# Mutating a nanobody against a bacterial cysteine methyltransferase

The starting design is a 119-residue nanobody, numbered sequentially rather than by an antibody scheme, facing a largely helical site on a bacterial cysteine methyltransferase.

Target sequence: MKTEHHSTLHQRIFDLVEAIPAGKVATYGQIGAIVGGCSGRIVGFALASLRYTEDRQVPWQRVINRQGKISLTGPDAALQRALLEDEGVRFDTEGVIDLAEFGWKT

Starting binder: QVQLQESGGGLVQAGGSLRLSCAASGTDTGDHYDGWYRQAPGKQREWVAGILPSGRANYADFVKGRFTISRDNAKNTVFLQMNSLKPEDTAVYYCNRRPVNRRGGLGPWGKGTQVTVSS

Computed backbone of the complex, before any changes:
Amino acid sequence: MKTEHHSTLHQRIFDLVEAIPAGKVATYGQIGAIVGGCSGRIVGFALASLRYTEDRQVPWQRVINRQGKISLTGPDAALQRALLEDEGVRFDTEGVIDLAEFGWKT
Amino acid sequence: QVQLQESGGGLVQAGGSLRLSCAASGTDTGDHYDGWYRQAPGKQREWVAGILPSGRANYADFVKGRFTISRDNAKNTVFLQMNSLKPEDTAVYYCNRRPVNRRGGLGPWGKGTQVTVSS
Repeated sequence: MKTEHHSTLHQRIFDLVEAIPAGKVATYGQIGAIVGGCSGRIVGFALASLRYTEDRQVPWQRVINRQGKISLTGPDAALQRALLEDEGVRFDTEGVIDLAEFGWKT
Repeated sequence: QVQLQESGGGLVQAGGSLRLSCAASGTDTGDHYDGWYRQAPGKQREWVAGILPSGRANYADFVKGRFTISRDNAKNTVFLQMNSLKPEDTAVYYCNRRPVNRRGGLGPWGKGTQVTVSS
């Protein structure tokens, strides 16, 4: 259960992402719409800032683009895929996650 | 603090095999993702394979089943078995470890181990 209080935009994004269950994914746009007052791009920026945060366990891997794909490249993309597969999320041969099956239904 | 050391490279004919090792020393009890990367002259370093503590592995598309990553948790060592080697696999191979709970976080790169595949 998350404690609600007046927090920064980034903190509200992190709080919502932490609520995504293991084995489910959400899009950047979906997170932005629920948080309110921010775009999917701002969600992406907030998650990127986690590289500077050592104390918070945000399941950043559970956020993907609207096409059901990992938008990152290089080592971050590789880790994101491995973490999602370890949670039971499947990718098709084009690297697409079926959002009807794995999309988070709030 | 974890230190990683690569070994097992060498010169091999096309079609041959090599087994790379990545020995980790120091204390690291957090969840991490261990990976193999390679860099050929004039090219950017590229991810080859990675493995989670659970044993789940994933591979770059160019591997096409030729390489297998594995780990021996008792020895704190990660391996890359490379079979059916091709000249285009020639590169310096590096291992690196990163925490799973954030983006980024690759440690400093070591010297790597040279793999040279001759035709």

Structures and outcomes here all come from computer prediction, not from an assay.

The binder's Y33 (CDR1), Y37 and W47 (framework) rest against target P75, A78 and L79. CDR2 covers target A82 and L83 and makes polar contacts with D86. In CDR3, R98 forms a salt bridge with target D76, while R103 lies among target L47, A48, W60 and L72.

Each variant mutates the incumbent, the best design so far, and is compared with it. Mutations are always in the binder.

## Variant 1

What is the verdict on Y33->I/R103->N?

Result: Predicted to be strongly detrimental. Y33 packs on target A78 and L79, and R103 reaches target L47 and W60. With these shorter replacements, no reliable pose emerges, so their contacts cannot be read.

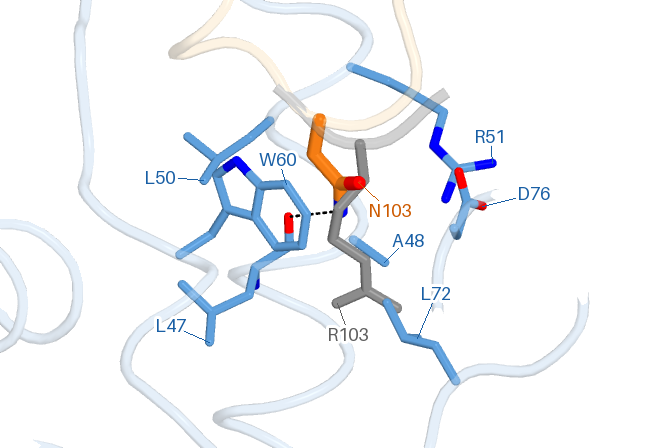
R103->N near target L47, W60 and L72, with the old side chain gray, the new one orange and target residues blue. These views use one predicted model apiece and draw its polar contacts as dashes; the discussion ignores those that don't recur across predictions.

## Variant 2

Keep, cut or indifferent: Y33->V/R102->H?

Result: Cut; predicted binding worsens sharply. Valine retains target L79 but loses A78, perhaps for lack of reach. In CDR3, position 102 shifts from target L50 to R51, and N101 loses its hydrogen bond to target Q57.

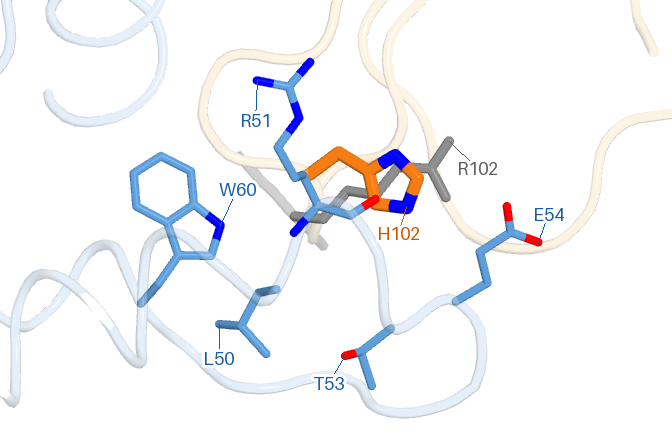
R102->H beside target L50 and R51.

## Variant 3

How does N101->S in CDR3 affect complex formation?

Result: It is predicted to be favoured, and this becomes the incumbent. Serine still touches target Q57 but gives up the hydrogen bond, and R102 leaves target L50. These losses do not explain the gain.

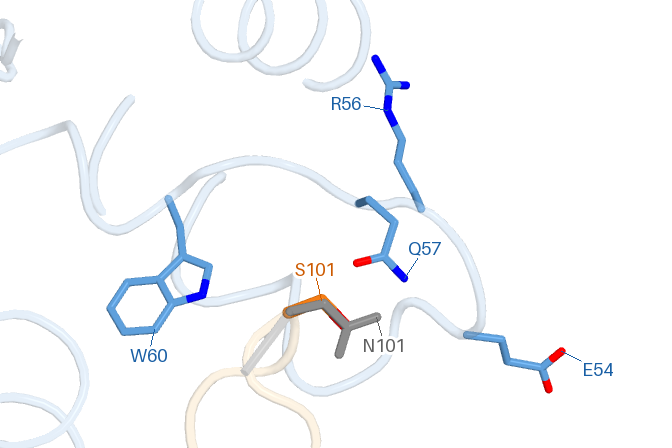
N101->S near target Q57 and W60.

## Variant 4

Would L52->G/R98->L leave binding unaffected?

Result: No, predicted binding drops steeply. Glycine removes CDR2's leucine from target A82 and L83. L98 touches target P75 and L79 but cannot replace the salt bridge to D76, and N58 loses target A78. Lost packing, lost charge pairing or both could be responsible.

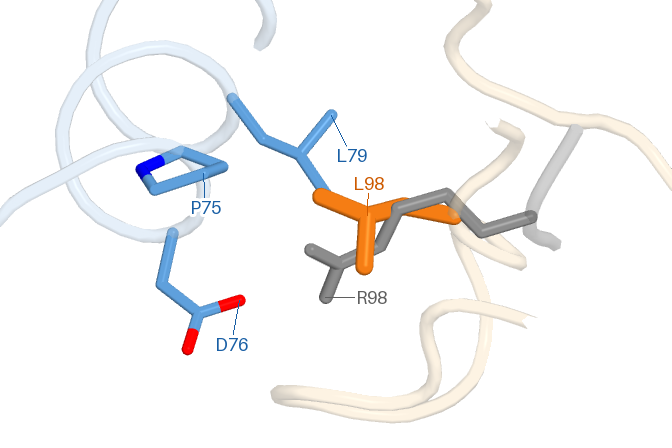
R98->L beside target P75, D76 and L79.

## Variant 5

What is the verdict on S54->H/N58->W/R102->I?

Result: Highly detrimental in the model. H54 keeps the hydrogen bond to target D86, and I102 stays against target R51. W58 trades target A78 for A82, E85 and D86, hydrogen-bonding to E85. Meanwhile L52 loses target L83 and R56 loses A82, suggesting that bulkier residues disturb CDR2's fit.

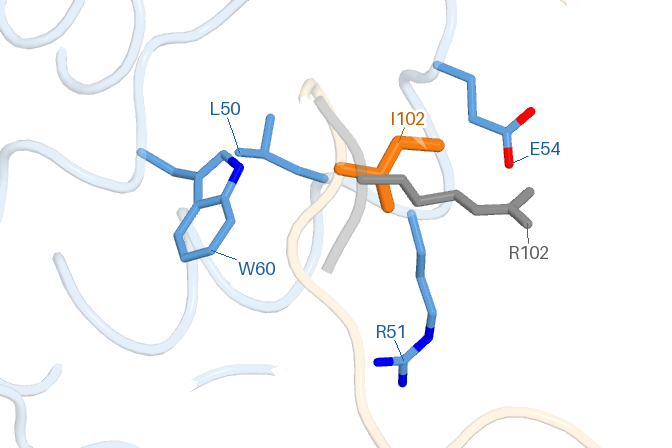
R102->I near target L50 and R51.

## Variant 6

What is your call on Y33->S/R56->K/R103->K?

Result: Cut; binding is expected to be much weaker. S33 only grazes target L79. K56 lacks arginine's salt bridges to target E85 and D86, and K103 loses target A48. W47 and N58 also shed contacts. Preserving positive charge is apparently insufficient here, though the serine confounds that reading.

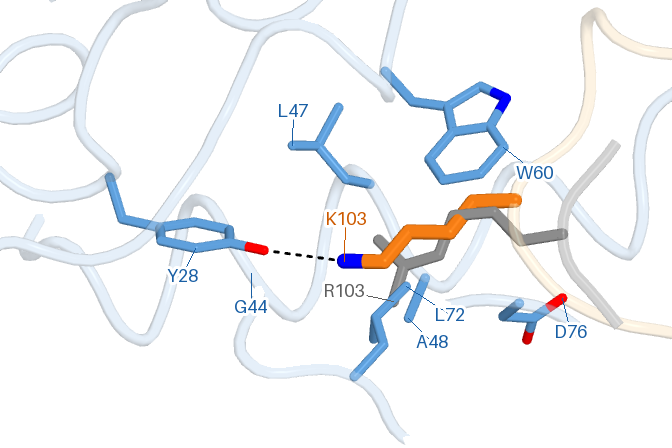
R103->K among target L47, A48, W60 and L72.

## Variant 7

Predict the effect of Y33->H/S54->T on complex formation.

Result: It is predicted to be heavily disfavoured. H33 still contacts target L79, and T54 still hydrogen-bonds to target D86. S101 gains a backbone hydrogen bond to target W60, while N58 loses target A78. Such modest changes do not readily explain so large a drop.

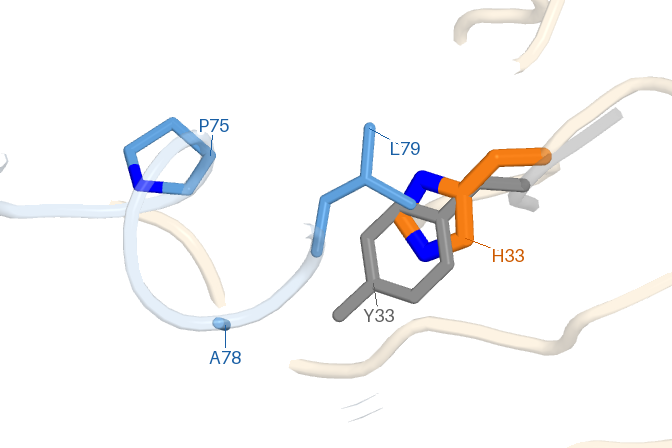
Y33->H beside target A78 and L79.

## Variant 8

Is binding unaffected by V100->T/R102->Y in CDR3?

Result: No, predicted binding rises, giving a new incumbent. T100 keeps its backbone hydrogen bond to target W60 and packs on L79 as well as L83. Y102 spans target L50 and R51, where arginine touched only R51; an uncharged ring may suit that positive neighbour better.

Although S101 slips off target Q57, R103 gains hydrogen bonds to target Y28 and the G44 backbone, and G104's backbone gains one to target R51. The loop seems better seated, but neither mutation can be credited alone.

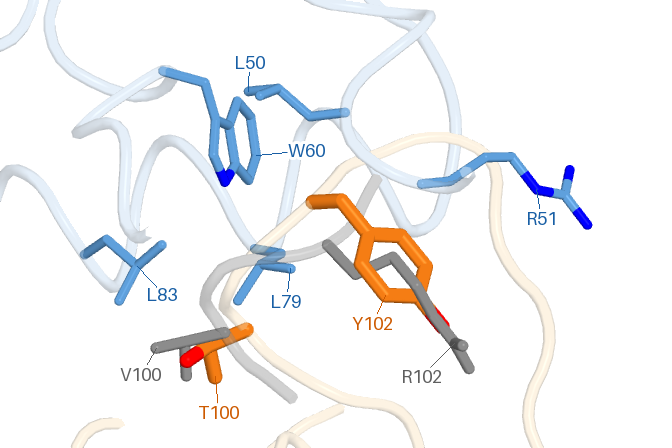
V100->T/R102->Y with target L50, R51, W60, L79 and L83.

## Variant 9

What is the verdict on Y33->F/R98->H?

Result: Predicted to be neutral, so the incumbent stays. F33 extends from target L79 to A78 and A82, while R56 loses A82. H98 replaces the salt bridge to target D76 with a hydrogen bond, suggesting that a polar partner can suffice.

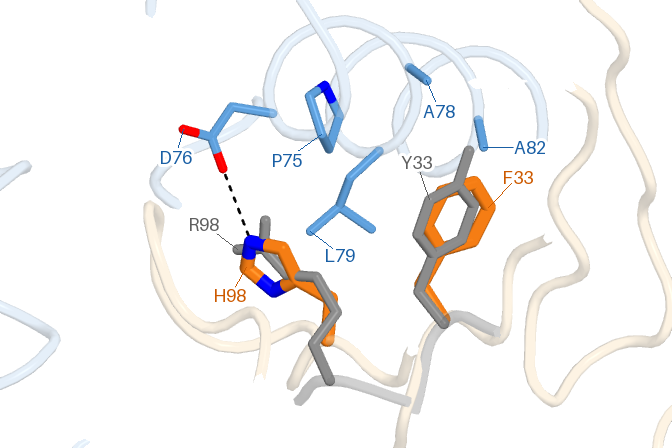
Y33->F/R98->H near target D76, A78, L79 and A82.

## Variant 10

Keep, cut or indifferent: N58->Q in CDR2?

Result: Indifferent; predicted binding is flat. The longer amide reaches target A82 as well as A78, but that is not enough to displace the incumbent.

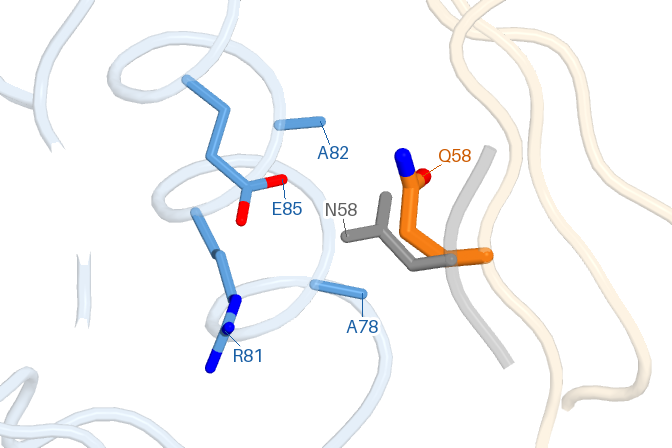
N58->Q beside target A78 and A82.

## Variant 11

What does L52->G/S101->G/G104->L do to complex formation?

Result: It is predicted to be strongly disfavoured, with no trustworthy pose. The mutations remove L52's packing on target A82 and L83, trim the lightly engaged S101, and add bulk where G104's backbone bonds to target R51 and D76. Both L52->G variants fare badly, which points to that leucine without isolating it.

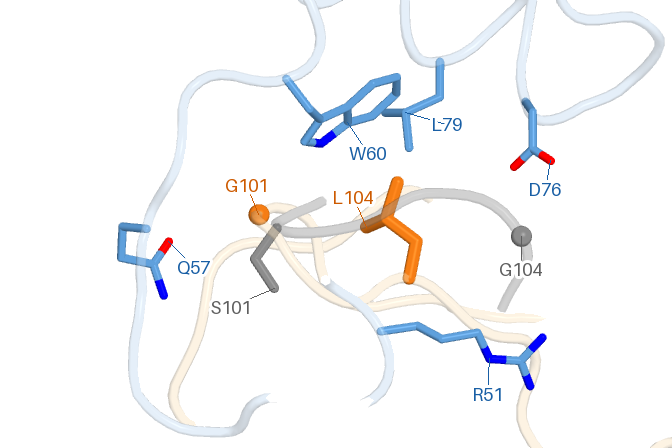
G104->L/S101->G laid onto the earlier design's pose, near target R51, Q57, W60 and D76.

## Variant 12

Does Y33->F alone leave binding unaffected?

Result: Yes, essentially unaffected in the model, and the incumbent stands. Phenylalanine keeps target L79 and adds A78. Tyrosine's hydroxyl appears dispensable against this nonpolar patch.

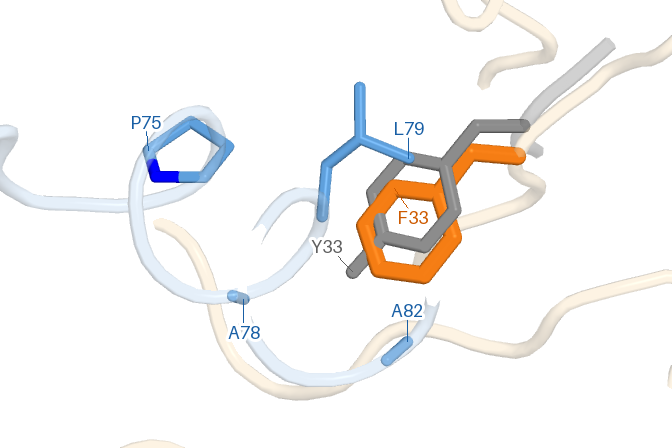
Y33->F against target A78 and L79.

## Variant 13

What is the verdict on D28->T/Y33->F/N58->Q?

Result: Predicted to be beneficial; all three pass into the new incumbent. F33 again adds target A78. Q58 now extends from target A78 to R81 and A82 and hydrogen-bonds to E85. Binder position 28, in CDR1, has no stable target contact before or after. Since the other mutations were individually neutral, the gain may reflect their combination or an indirect effect of T28.

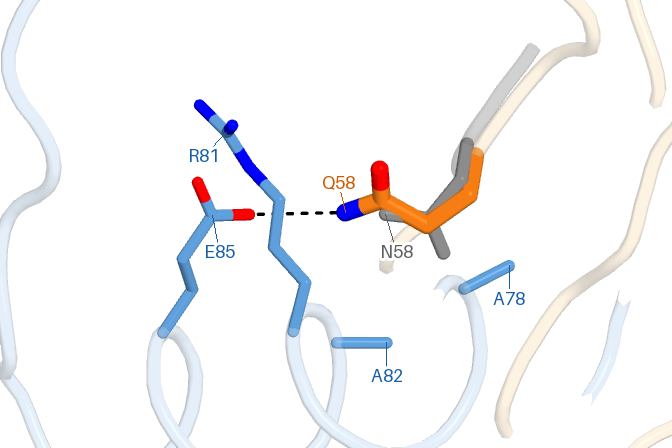
N58->Q with target A78, R81, A82 and E85.

## Variant 14

What is your call on Q58->R?

Result: Indifferent; predicted binding holds level, so Q58 stays. Arginine preserves the packing and turns the hydrogen bond with target E85 into a salt bridge. It also sits near positive target R81, so attraction and repulsion may cancel.

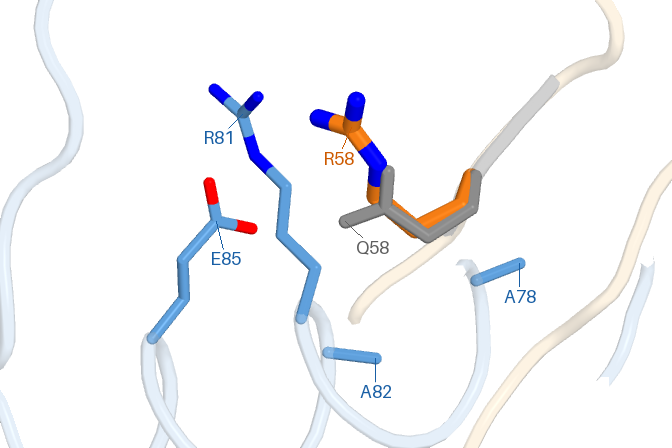
Q58->R near target R81 and E85.

## Variant 15

Predict how R56->Y/Q58->D/G104->E changes complex formation.

Result: It is predicted to be disfavoured. Y56 hydrogen-bonds to target E85 but forfeits the salt bridge to D86. D58 gives up glutamine's packing and pairs with target R81, close to negative E85. Likewise, E104 pairs with target R51 but approaches D76. Each new salt bridge thus comes with a likely repulsion, and contacts gained by F33, L52 and R98 do not rescue the variant.

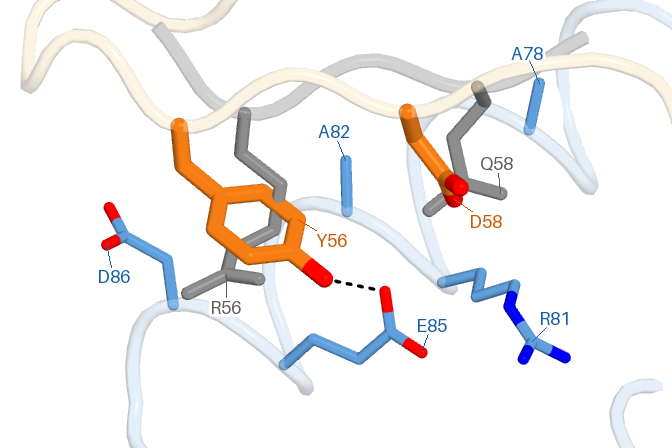
R56->Y/Q58->D near target R81, E85 and D86.

## Variant 16

Would G104->Q leave binding unaffected?

Result: Yes, predicted binding hardly moves, and the incumbent remains. The backbone hydrogen bond to target D76 survives, though the one to R51 goes, as does R103's to target G44. Glycine is apparently not obligatory here.

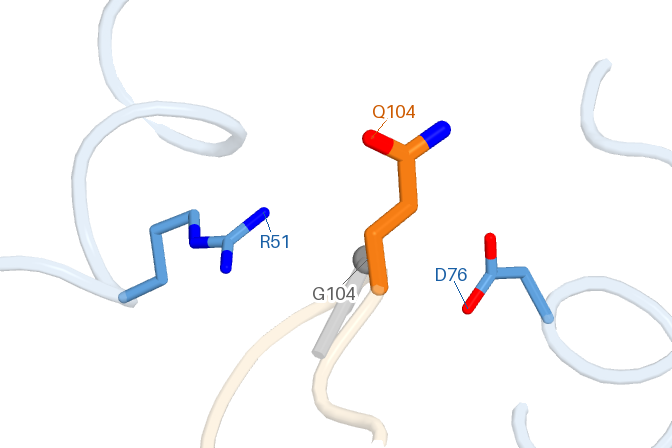
G104->Q beside target R51 and D76.

## Variant 17

What is the verdict on F33->L/G104->N?

Result: Predicted to be severely detrimental. N104 keeps the backbone hydrogen bonds to target R51 and D76. L33 retains target L79 but loses A78, while Q58 loses target R81 and T100 loses L79. Removing the ring is a plausible cause, although asparagine may contribute.

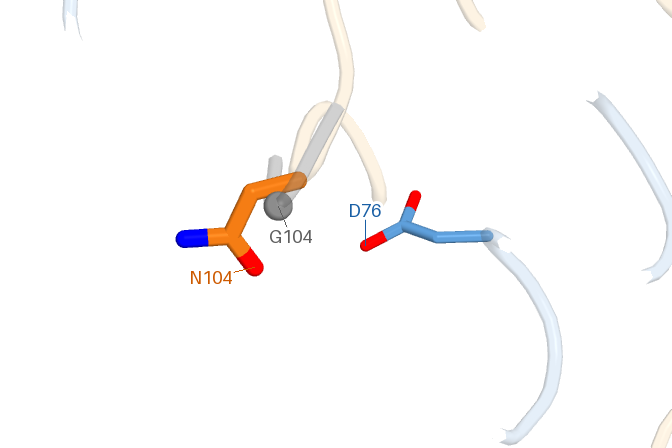
G104->N near target D76.

## The final design

Variant 13 is the best overall, carrying D28->T/Y33->F/N58->Q/V100->T/N101->S/R102->Y. It is predicted to bind far better than the starting design, with a confidently modelled interface.

Final binder: QVQLQESGGGLVQAGGSLRLSCAASGTTTGDHFDGWYRQAPGKQREWVAGILPSGRAQYADFVKGRFTISRDNAKNTVFLQMNSLKPEDTAVYYCNRRPTSYRGGLGPWGKGTQVTVSS

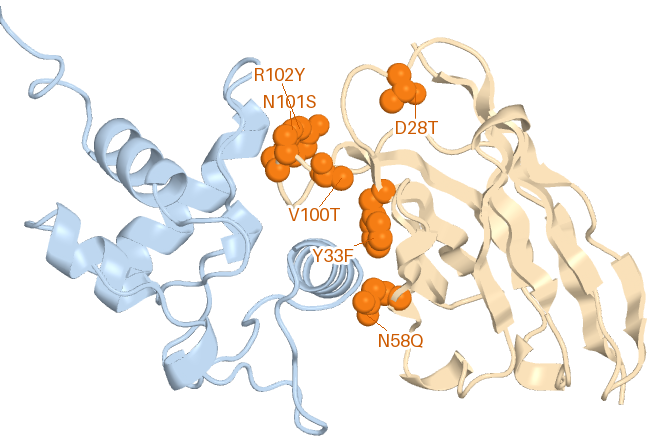
The final complex, with the target pale blue, the binder pale orange and side chains that differ from the start as orange spheres.

## What this target wants

The predictions favour nonpolar cover over target P75, A78, L79, A82 and L83, supplied largely by binder F33, Y37, W47 and L52. Position 33 does best with phenylalanine or tyrosine. Every other residue tried there accompanies a large loss, though always alongside other mutations.

Around that patch, the models favour polar partners for the target's acids: binder S54 and R56 for D86, Q58 for E85, and R98 for D76, with histidine tolerated at 98 alongside F33. In CDR3, they favour serine at 101, T100 together with Y102, and the long R103 reaching target Y28, G44 and W60. Position 104 binds through its backbone and accepts glycine or glutamine.

The predictions argue against stripping L52, shortening R103 or crowding CDR2, although those lessons come from combined mutations. They also give no reason to add charge at 58 or 104, where the target presents positive and negative residues side by side.